# A nanobody against a bacterial cupin domain-containing protein

Target sequence: MDVKFFEFDKLPFEKVTDKVYRHYVWGEKIMLVYFKLEKGAIVPEHHHPNEQVTYILKGSVEVTTQGKKYVVKQGEVLILPANVPHRFEALEDCIDLDVFSPPRQDWLDGTDSYLKK

Starting nanobody (both chains are numbered sequentially, without an antibody scheme): EVQLVESGGGLVQPGGSLRLSCAASGRTFSILTMGWYRQAPGKGRELVAGIFAIGGRTGYADSVKGRFTISRDNAKNTLYLQMNSLRPEDTAVYYCAFGLGTGSMYKEESYQYWGQGTLVTVSS

The two are predicted to dock like this:
């Protein structure tokens, strides 16, 4: 398997839904995602088989999961185990760096319609 | 700069076969998504087949399933399309396309680099 090299910050954004944009790369076991969330952006409650690390680089998001709310701010990390339902709401304009393991196959197959509104 | 060059197009009788190749040249780059598109005269461009560089998962248009096979040679950085049991409706200009990341293989927006195209004519 060859080493992969990307100019990550220069990848074009995909608009996911209103106020939610992303670009990403993946390997065999890991996907790295750059989310741009405008204030008030909502990622509706969903779950997936991938473990998710959410690392907030700028701003803050409210994550609702397992009956609790977490306000995740710049410099903070939330780890969501596989299949745990979660909802995100951007409290301000945010940059959210997510890591998934394994990569989000639903995104790669184009079957992630639950995010499109 | 990356350039994609298709080859292997030509004239073939119905029921025949062709093998298209796509070679990439230029700066070193990582490609995560590769695909073949085609455009018949007066029609929009459509996906024929796609393949991911990681894991090798493939996808095909319904109209070509069972007849066409997409593949790649990682060592030569070359994309192939084996086209069997060709039909007159397969007549089109075929384009290879490479995506840097982000997006489904089924979306044209996932691809940033495109070849010039190679003509396939299937004529009885």
């Amino acid at each position: 398997m060859d080493v992969k090299f990307f100019e990550f910050d220069k990848l074009p954004f995909e608009k996911v839904t209103d106020k939610v944009y992303r670009h990403y790369v993946w390997g065999e076991k890991i996907m790295l995602v750059y989310f741009k969330l405008e204030k008030g952006a909502i990622v509706p409650e969903h779950h997936h088989p991938n473990e998710q690390v959410t690392y907030i680089l700028k701003g803050s998001v409210e994550v609702t999961t397992q009956g609790k709310k977490y306000v995740v701010k710049q410099g903070e990390v939330l780890i969501l185990p596989a299949n745990v339902p979660h909802r995100f709401e951007a409290l301000e304009d945010c940059i959210d760096l997510d890591v998934f393991s394994p990569p989000r196959q639903d995104w790669l197959d184009g079957t992630d319609s639950y995010l499109k509104k | 700069e990356v350039q994609l060059v298709e080859s292997g197009g030509g004239l073939v009788q119905p029921g025949g076969s062709l093998r298209l190749s796509c070679a990439a040249s230029g700066r070193t780059f990582s490609i995560l998504t590769m695909g073949w598109y085609r455009q018949a005269p007066g029609k929009g461009r459509e996906l024929v087949a796609g393949i991911f560089a990681i894991g090798g998962r493939t996808g095909y248009a319904d109209s070509v399933k069972g007849r066409f096979t997409i593949s790649r040679d990682n060592a030569k950085n070359t994309l192939y399309l084996q086209m069997n049991s060709l039909r007159p409706e397969d007549t089109a200009v075929y384009y290879c396309a490479f995506g840097l990341g982000t997006g489904s293989m089924y979306k044209e927006e996932s691809y940033q680099y495109w070849g010039q195209g190679t003509l396939v004519t299937v004529s009885s």

All structures and binding outcomes here are computed, and none has been tested by experiment.

## CDR3 and CDR2 around target Y24 and W26

What does S104D in the nanobody's CDR3 do to binding?

Prediction: It weakens binding relative to the starting design, which remains the running best. Binder S104 only grazes target Y24 and the stretch from W107 to G110. The variant cannot be placed on the target with confidence, but aspartate probably brings an unwelcome negative charge close to target D109.

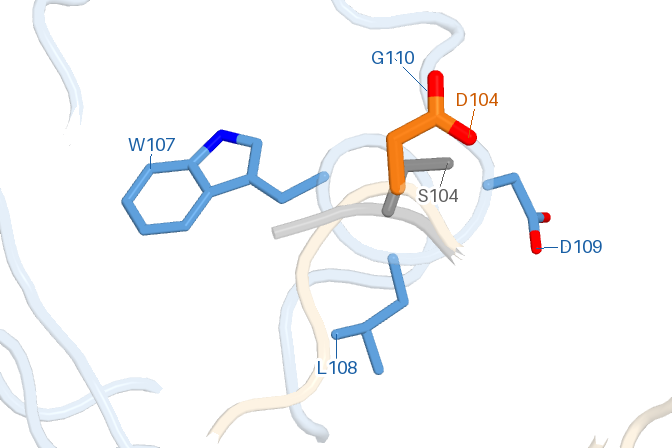
S104D laid onto the earlier pose near target W107, L108, D109 and G110, with the old side chain gray, the new one orange and target residues blue. In every panel, a dashed line is a polar contact in that particular model; the text goes by what most predictions agree on, which may be fewer bonds.

Only variants that improve binding are worth making. Does T102V in CDR3 qualify?

Prediction: It doesn't; binding falls sharply. Binder T102 rests against target E14, H23 and Y24 and hydrogen-bonds to the Y24 backbone through both its main chain and its side chain. Valine has nearly the same shape but no hydroxyl, and the variant has no reliable pose. That hydroxyl therefore appears to anchor the loop to the target strand.

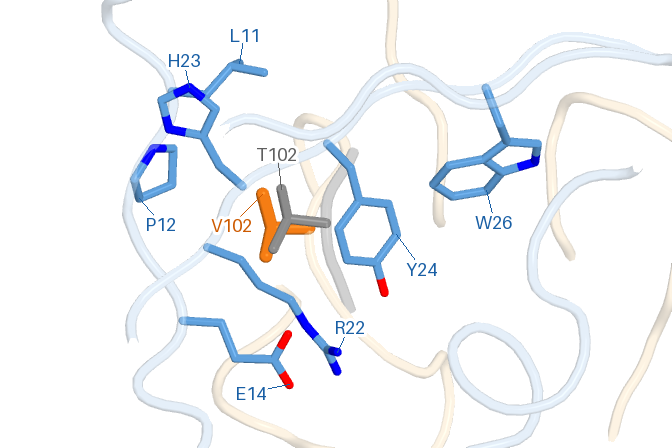
T102V with target E14, H23, Y24 and W26.

Could you say whether F52K in CDR2 is a favourable change for binding?

Prediction: No, it is unfavourable. Binder F52 lies against target W26 and L108, a hydrophobic pair well suited to a ring. With lysine the pose becomes uncertain, plausibly because a flexible, charged chain covers this surface poorly.

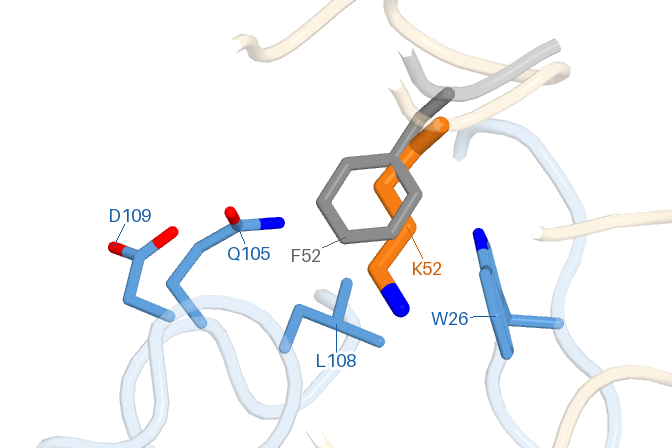
F52K with target W26, Q105, L108 and D109.

If R57S+K107M is introduced, does binding go down?

Prediction: Yes, it drops. Binder R57 in CDR2 forms a salt bridge with target D109. Binder K107 in CDR3 forms another with target E14, although it also sits near the like charge of target K116. The variant removes both charges and has no dependable pose, so the loss cannot be assigned to either replacement.

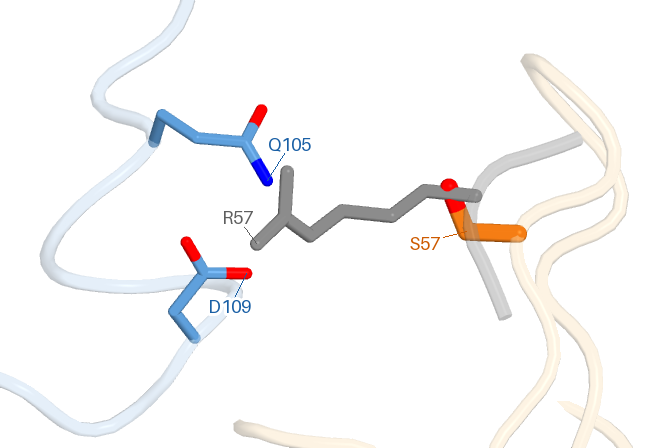
R57S with target Q105 and D109.

Is F52I likely to make the binder stickier toward the target?

Prediction: No, likely less sticky, so the starting design is still the running best. Isoleucine keeps the position hydrophobic, yet the model no longer settles on a pose. Together with the lysine result, this suggests that target W26 and L108 prefer a broad aromatic face.

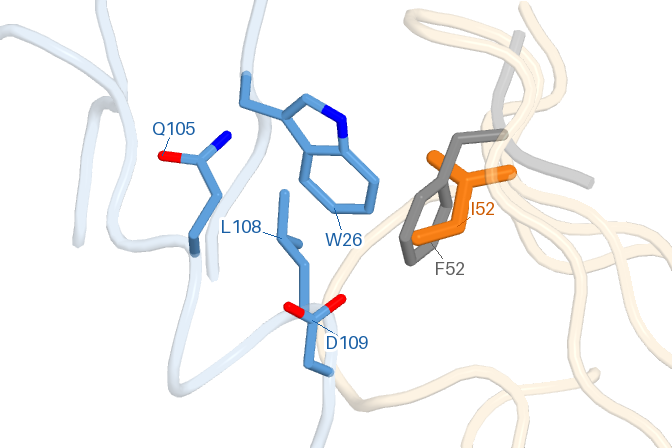
F52I with target W26, Q105, L108 and D109.

## CDR1 and the target's N-terminal segment

Is the effect of F29D in CDR1 on affinity positive, negative or null?

Prediction: Positive, and this variant becomes the running best. Binder F29 has no consistent contact with the target, whereas D29 makes a main-chain hydrogen bond with the backbone of target F5. Binder R27 now leans on target F5, and the backbone of binder I31 bonds to target K4, while binder S30 loses its contact with that lysine. Because the new bonds use the binder's backbone, the gain probably comes from the loop settling differently.

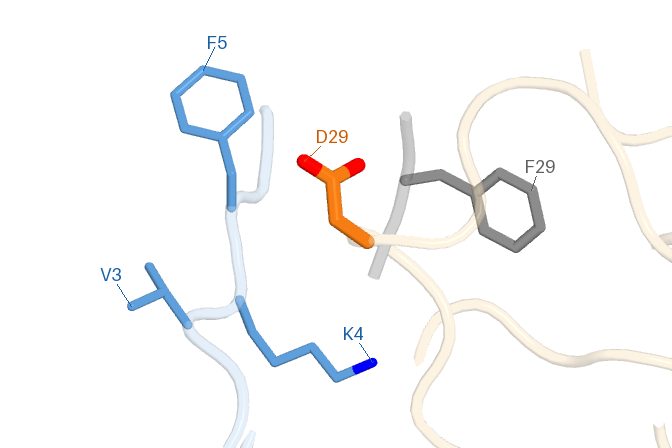
F29D with target V3, K4 and F5.

What does the neighbouring replacement T28I do to binding?

Prediction: Nothing notable; binding holds steady and the replacement is not kept. Threonine and isoleucine both merely brush target K4, so the added hydrophobic surface seems to have little to rest against.

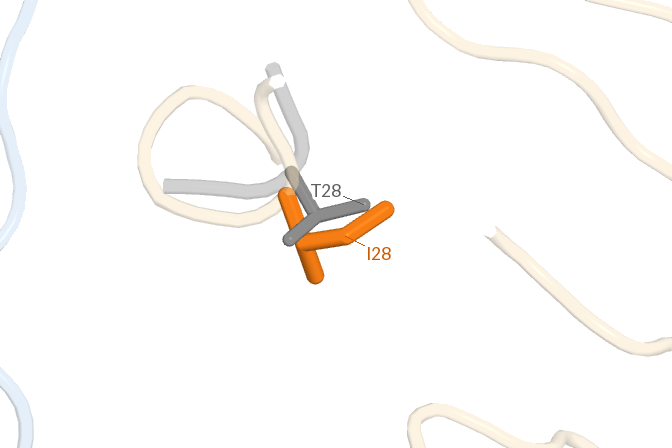
T28I, with no target residue close enough to be drawn.

## The hydrophobic patch and its rim

Does F52Y+I54V+S104G, spanning CDR2 and CDR3, qualify as an improvement?

Prediction: It qualifies; binding goes up, and all three replacements join the running best. Binder Y52 keeps an aromatic ring against target W26 and L108, and adds a hydrogen bond to the L108 backbone. Binder V54 holds the contacts that isoleucine has with target G27 and E28, and trades target M1 for W26.

In the preceding running best, binder S104 hydrogen-bonds to the backbone of target L108, whereas G104 only skims target Y24. Tyrosine may be taking over the serine's role, but no variant separates the three contributions.

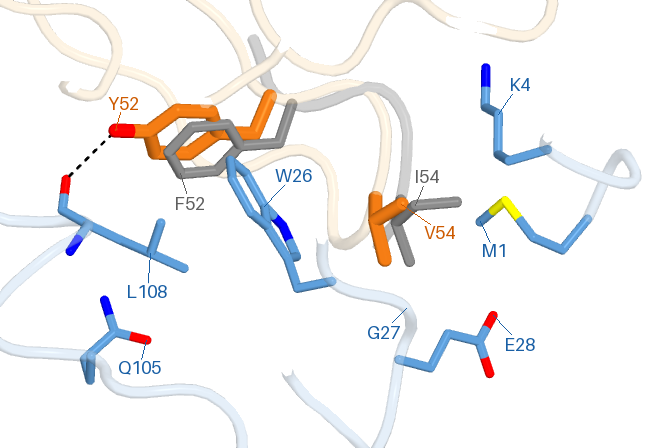
I54V and F52Y with target M1, W26, G27, E28 and L108.

Would Q112L in CDR3 be a favourable change for binding?

Prediction: Neutral, neither favourable nor harmful, and the running best keeps glutamine. Binder Q112 makes only glancing contact with target P12, while leucine sits properly against it. The closer fit brings no clear gain, suggesting that this is a peripheral contact.

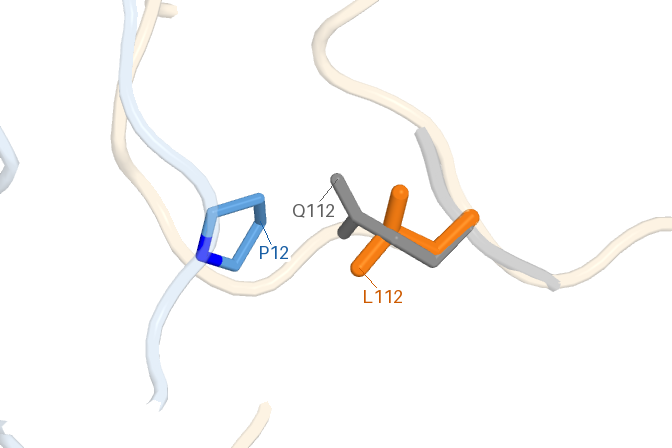
Q112L with target P12.

Does binding go down with L32D in CDR1?

Prediction: Yes, it drops steeply. Binder L32 nestles among target F6, V25 and W26, all hydrophobic, and the aspartate variant yields no trustworthy pose. Burying a carboxylate there would mean stripping away its water with little in return, which probably explains the large loss.

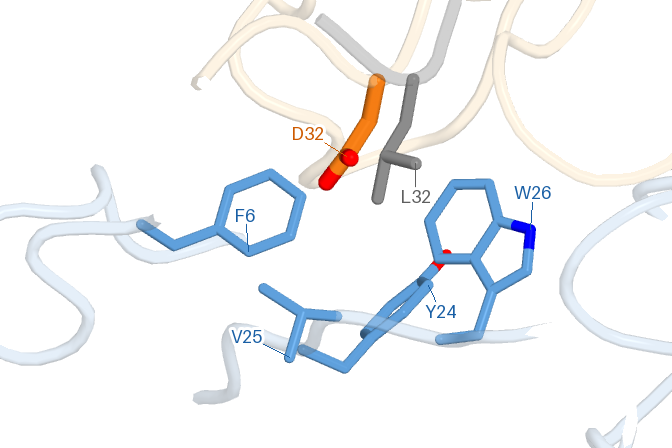
L32D with target F6, Y24, V25 and W26.

Is R57Q in CDR2 likely to make the binder stickier?

Prediction: Yes, likely stickier, and it is carried into the running best. The salt bridge between binder R57 and target D109 gives way to hydrogen bonds from glutamine to both Q105 and D109 on the target helix. A neutral amide that reaches two partners appears to suit this spot better, so the positive charge is dispensable.

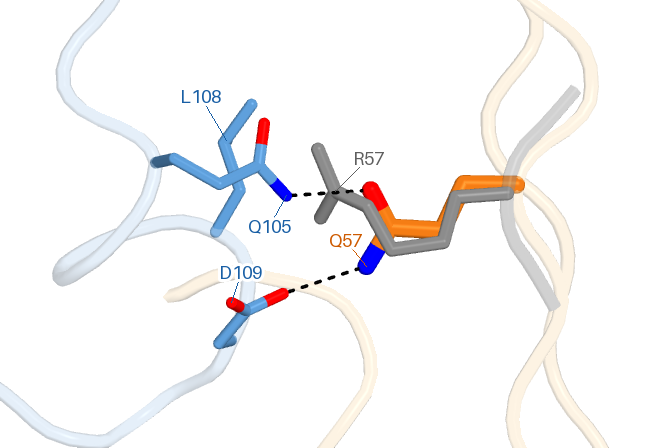
R57Q with target Q105, L108 and D109.

Is the effect of Y106A in CDR3 on affinity positive, negative or null?

Prediction: Strongly negative. Binder Y106 lies against target D109, while alanine makes no lasting contact. Binder T102 regains a backbone-to-backbone hydrogen bond with target Y24, but that does not compensate. One lost contact hardly explains so large a drop; the ring may also support the shape of CDR3.

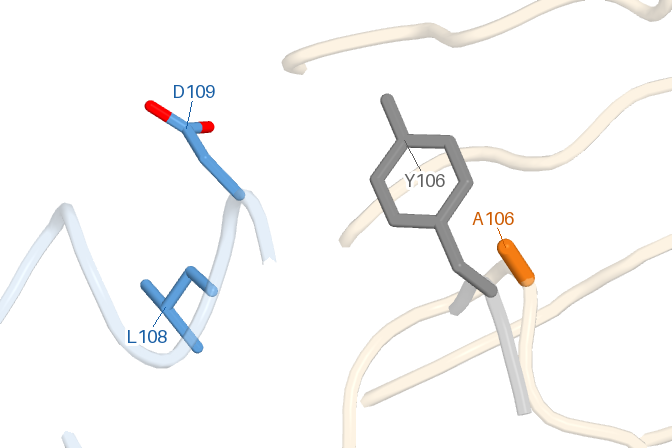
Y106A with target L108 and D109.

## The loops facing target F6, L11 and W26

What does S30A+L100T, in CDR1 and CDR3, do to binding?

Prediction: It strengthens binding, and the running best takes both replacements. Binder A30 rests on target F6 just as serine does. Binder T100 retains leucine's contact with target L11 but gives up the one with P12. Elsewhere, binder R27 gains a hydrogen bond to the backbone of target F5, and binder L32 reaches target K4. The smaller side chains may let CDR1 seat more closely, though neither can be credited alone.

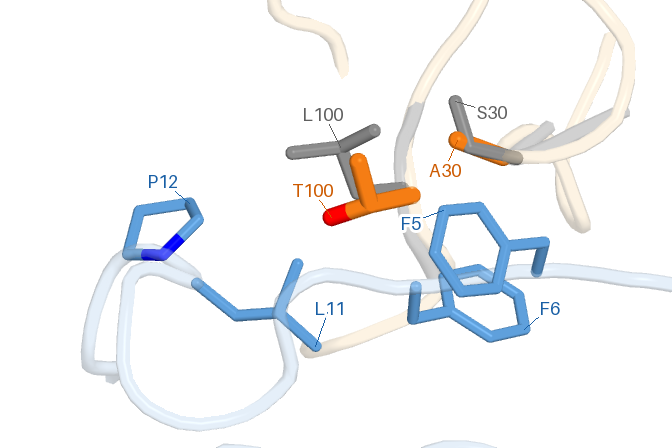
L100T and S30A with target F5, F6, L11 and P12.

Does G101F in CDR3 qualify as an improvement in binding?

Prediction: It doesn't; binding goes down a long way. Binder G101 has only faint contact with target Y24 and W26, and phenylalanine presses against both and against target L108. However, binder A30 loses target F6, binder L32 loses target K4, and binder T102 loses target H23. The added bulk seems to displace the surrounding loops, and glycine's backbone freedom may matter too.

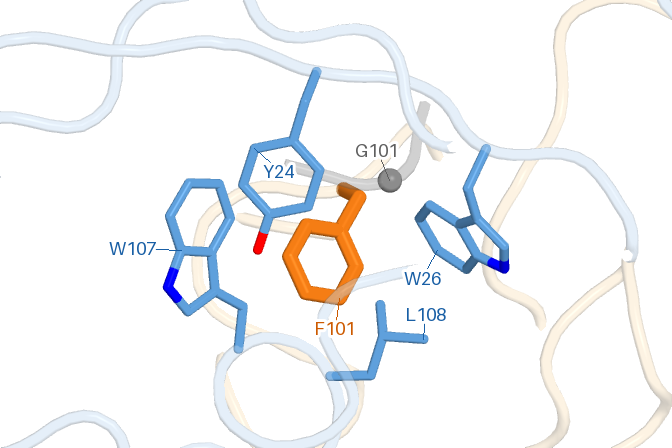
G101F with target Y24, W26, W107 and L108.

Is T33I+Y52L, in CDR1 and CDR2, a favourable change for binding?

Prediction: No, it is unfavourable. Binder I33 makes firmer contact with target W26 than threonine does. Binder L52, however, keeps only the packing against target L108, losing both W26 and the hydrogen bond to the L108 backbone. This fits the earlier signs that position 52 needs a ring, although I33 could share the blame.

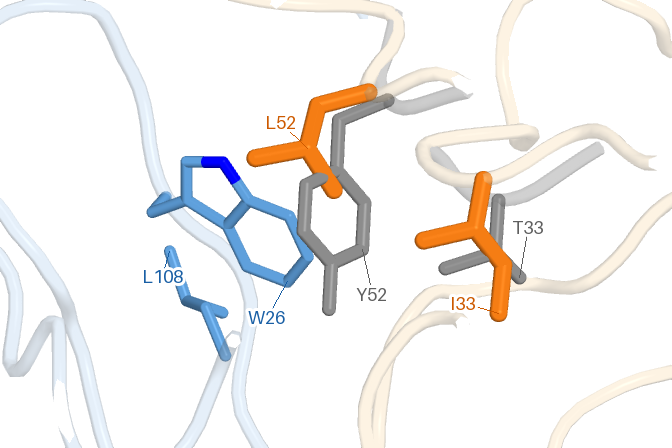
Y52L and T33I with target W26 and L108.

If A30F+Q57N+G101I is introduced across the three CDRs, does binding go down?

Prediction: Yes, it drops heavily, and the running best is unchanged. Binder F30 contacts target F6, as alanine already does. The shorter binder N57 scarcely reaches target Q105 and D109, losing glutamine's hydrogen bonds, and binder I101 touches target Y24 and W26 as lightly as glycine does.

Binder L32 also slips off target K4, and binder Q112 off target P12. Framework R72 of the binder no longer sits near the like charge of target K4, but any relief is outweighed. Lost hydrogen bonds and added bulk are both plausible causes, and this variant cannot distinguish them.

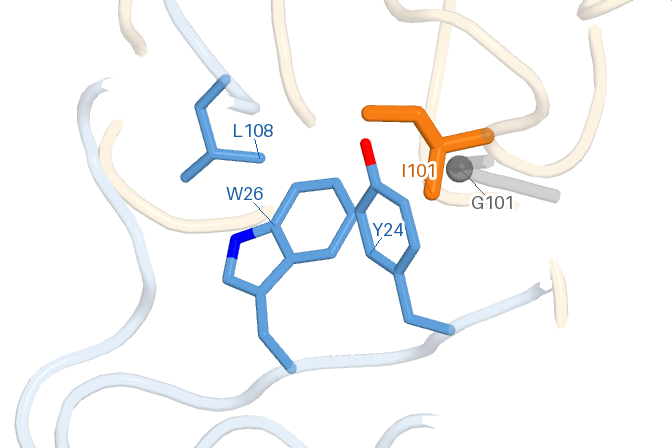
G101I with target Y24, W26 and L108.

## What the target wants from a binder

The best design overall carries F29D+S30A+F52Y+I54V+R57Q+L100T+S104G. It has a confidently modelled interface and is predicted to bind far better than the starting nanobody.

Its sequence: EVQLVESGGGLVQPGGSLRLSCAASGRTDAILTMGWYRQAPGKGRELVAGIYAVGGQTGYADSVKGRFTISRDNAKNTLYLQMNSLRPEDTAVYYCAFGTGTGGMYKEESYQYWGQGTLVTVSS

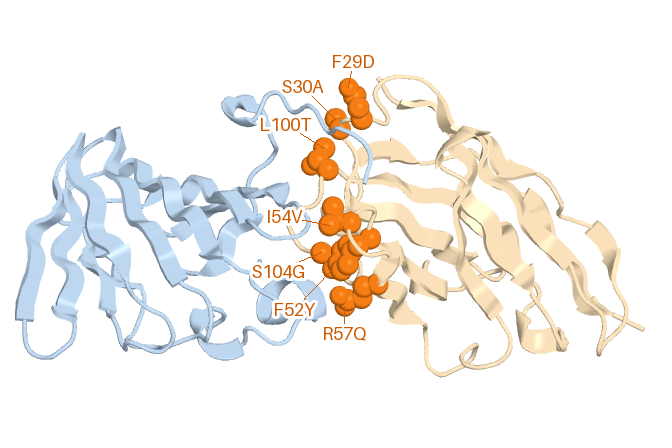
The final complex, with the target pale blue, the binder pale orange and side chains that differ from the start shown as orange spheres.

The predictions favor hydrophobic cover for target F6, V25, W26 and L108. Leucine suits binder position 32, and an aromatic ring suits position 52, where tyrosine can also bond to the target backbone.

They also favor hydrogen bonds around that patch. Binder T102 offers its hydroxyl to the backbone of target Y24, the CDR1 backbone engages target K4 and F5 once D29 is present, and binder Q57 reaches target Q105 and D109. Binder Y106 is worth keeping against target D109. The best design also retains the salt bridge from binder K107 to target E14, though its value is never tested alone.

Small side chains at binder positions 30, 54, 100 and 104 appear in the favored combinations, and position 101 is best left as glycine. The changes to avoid are aspartate at 32 or 104, loss of the ring at 52 or 106, loss of the hydroxyl at 102, and bulk at 101. Extra hydrophobic surface at 28 or 112 brings no predicted gain.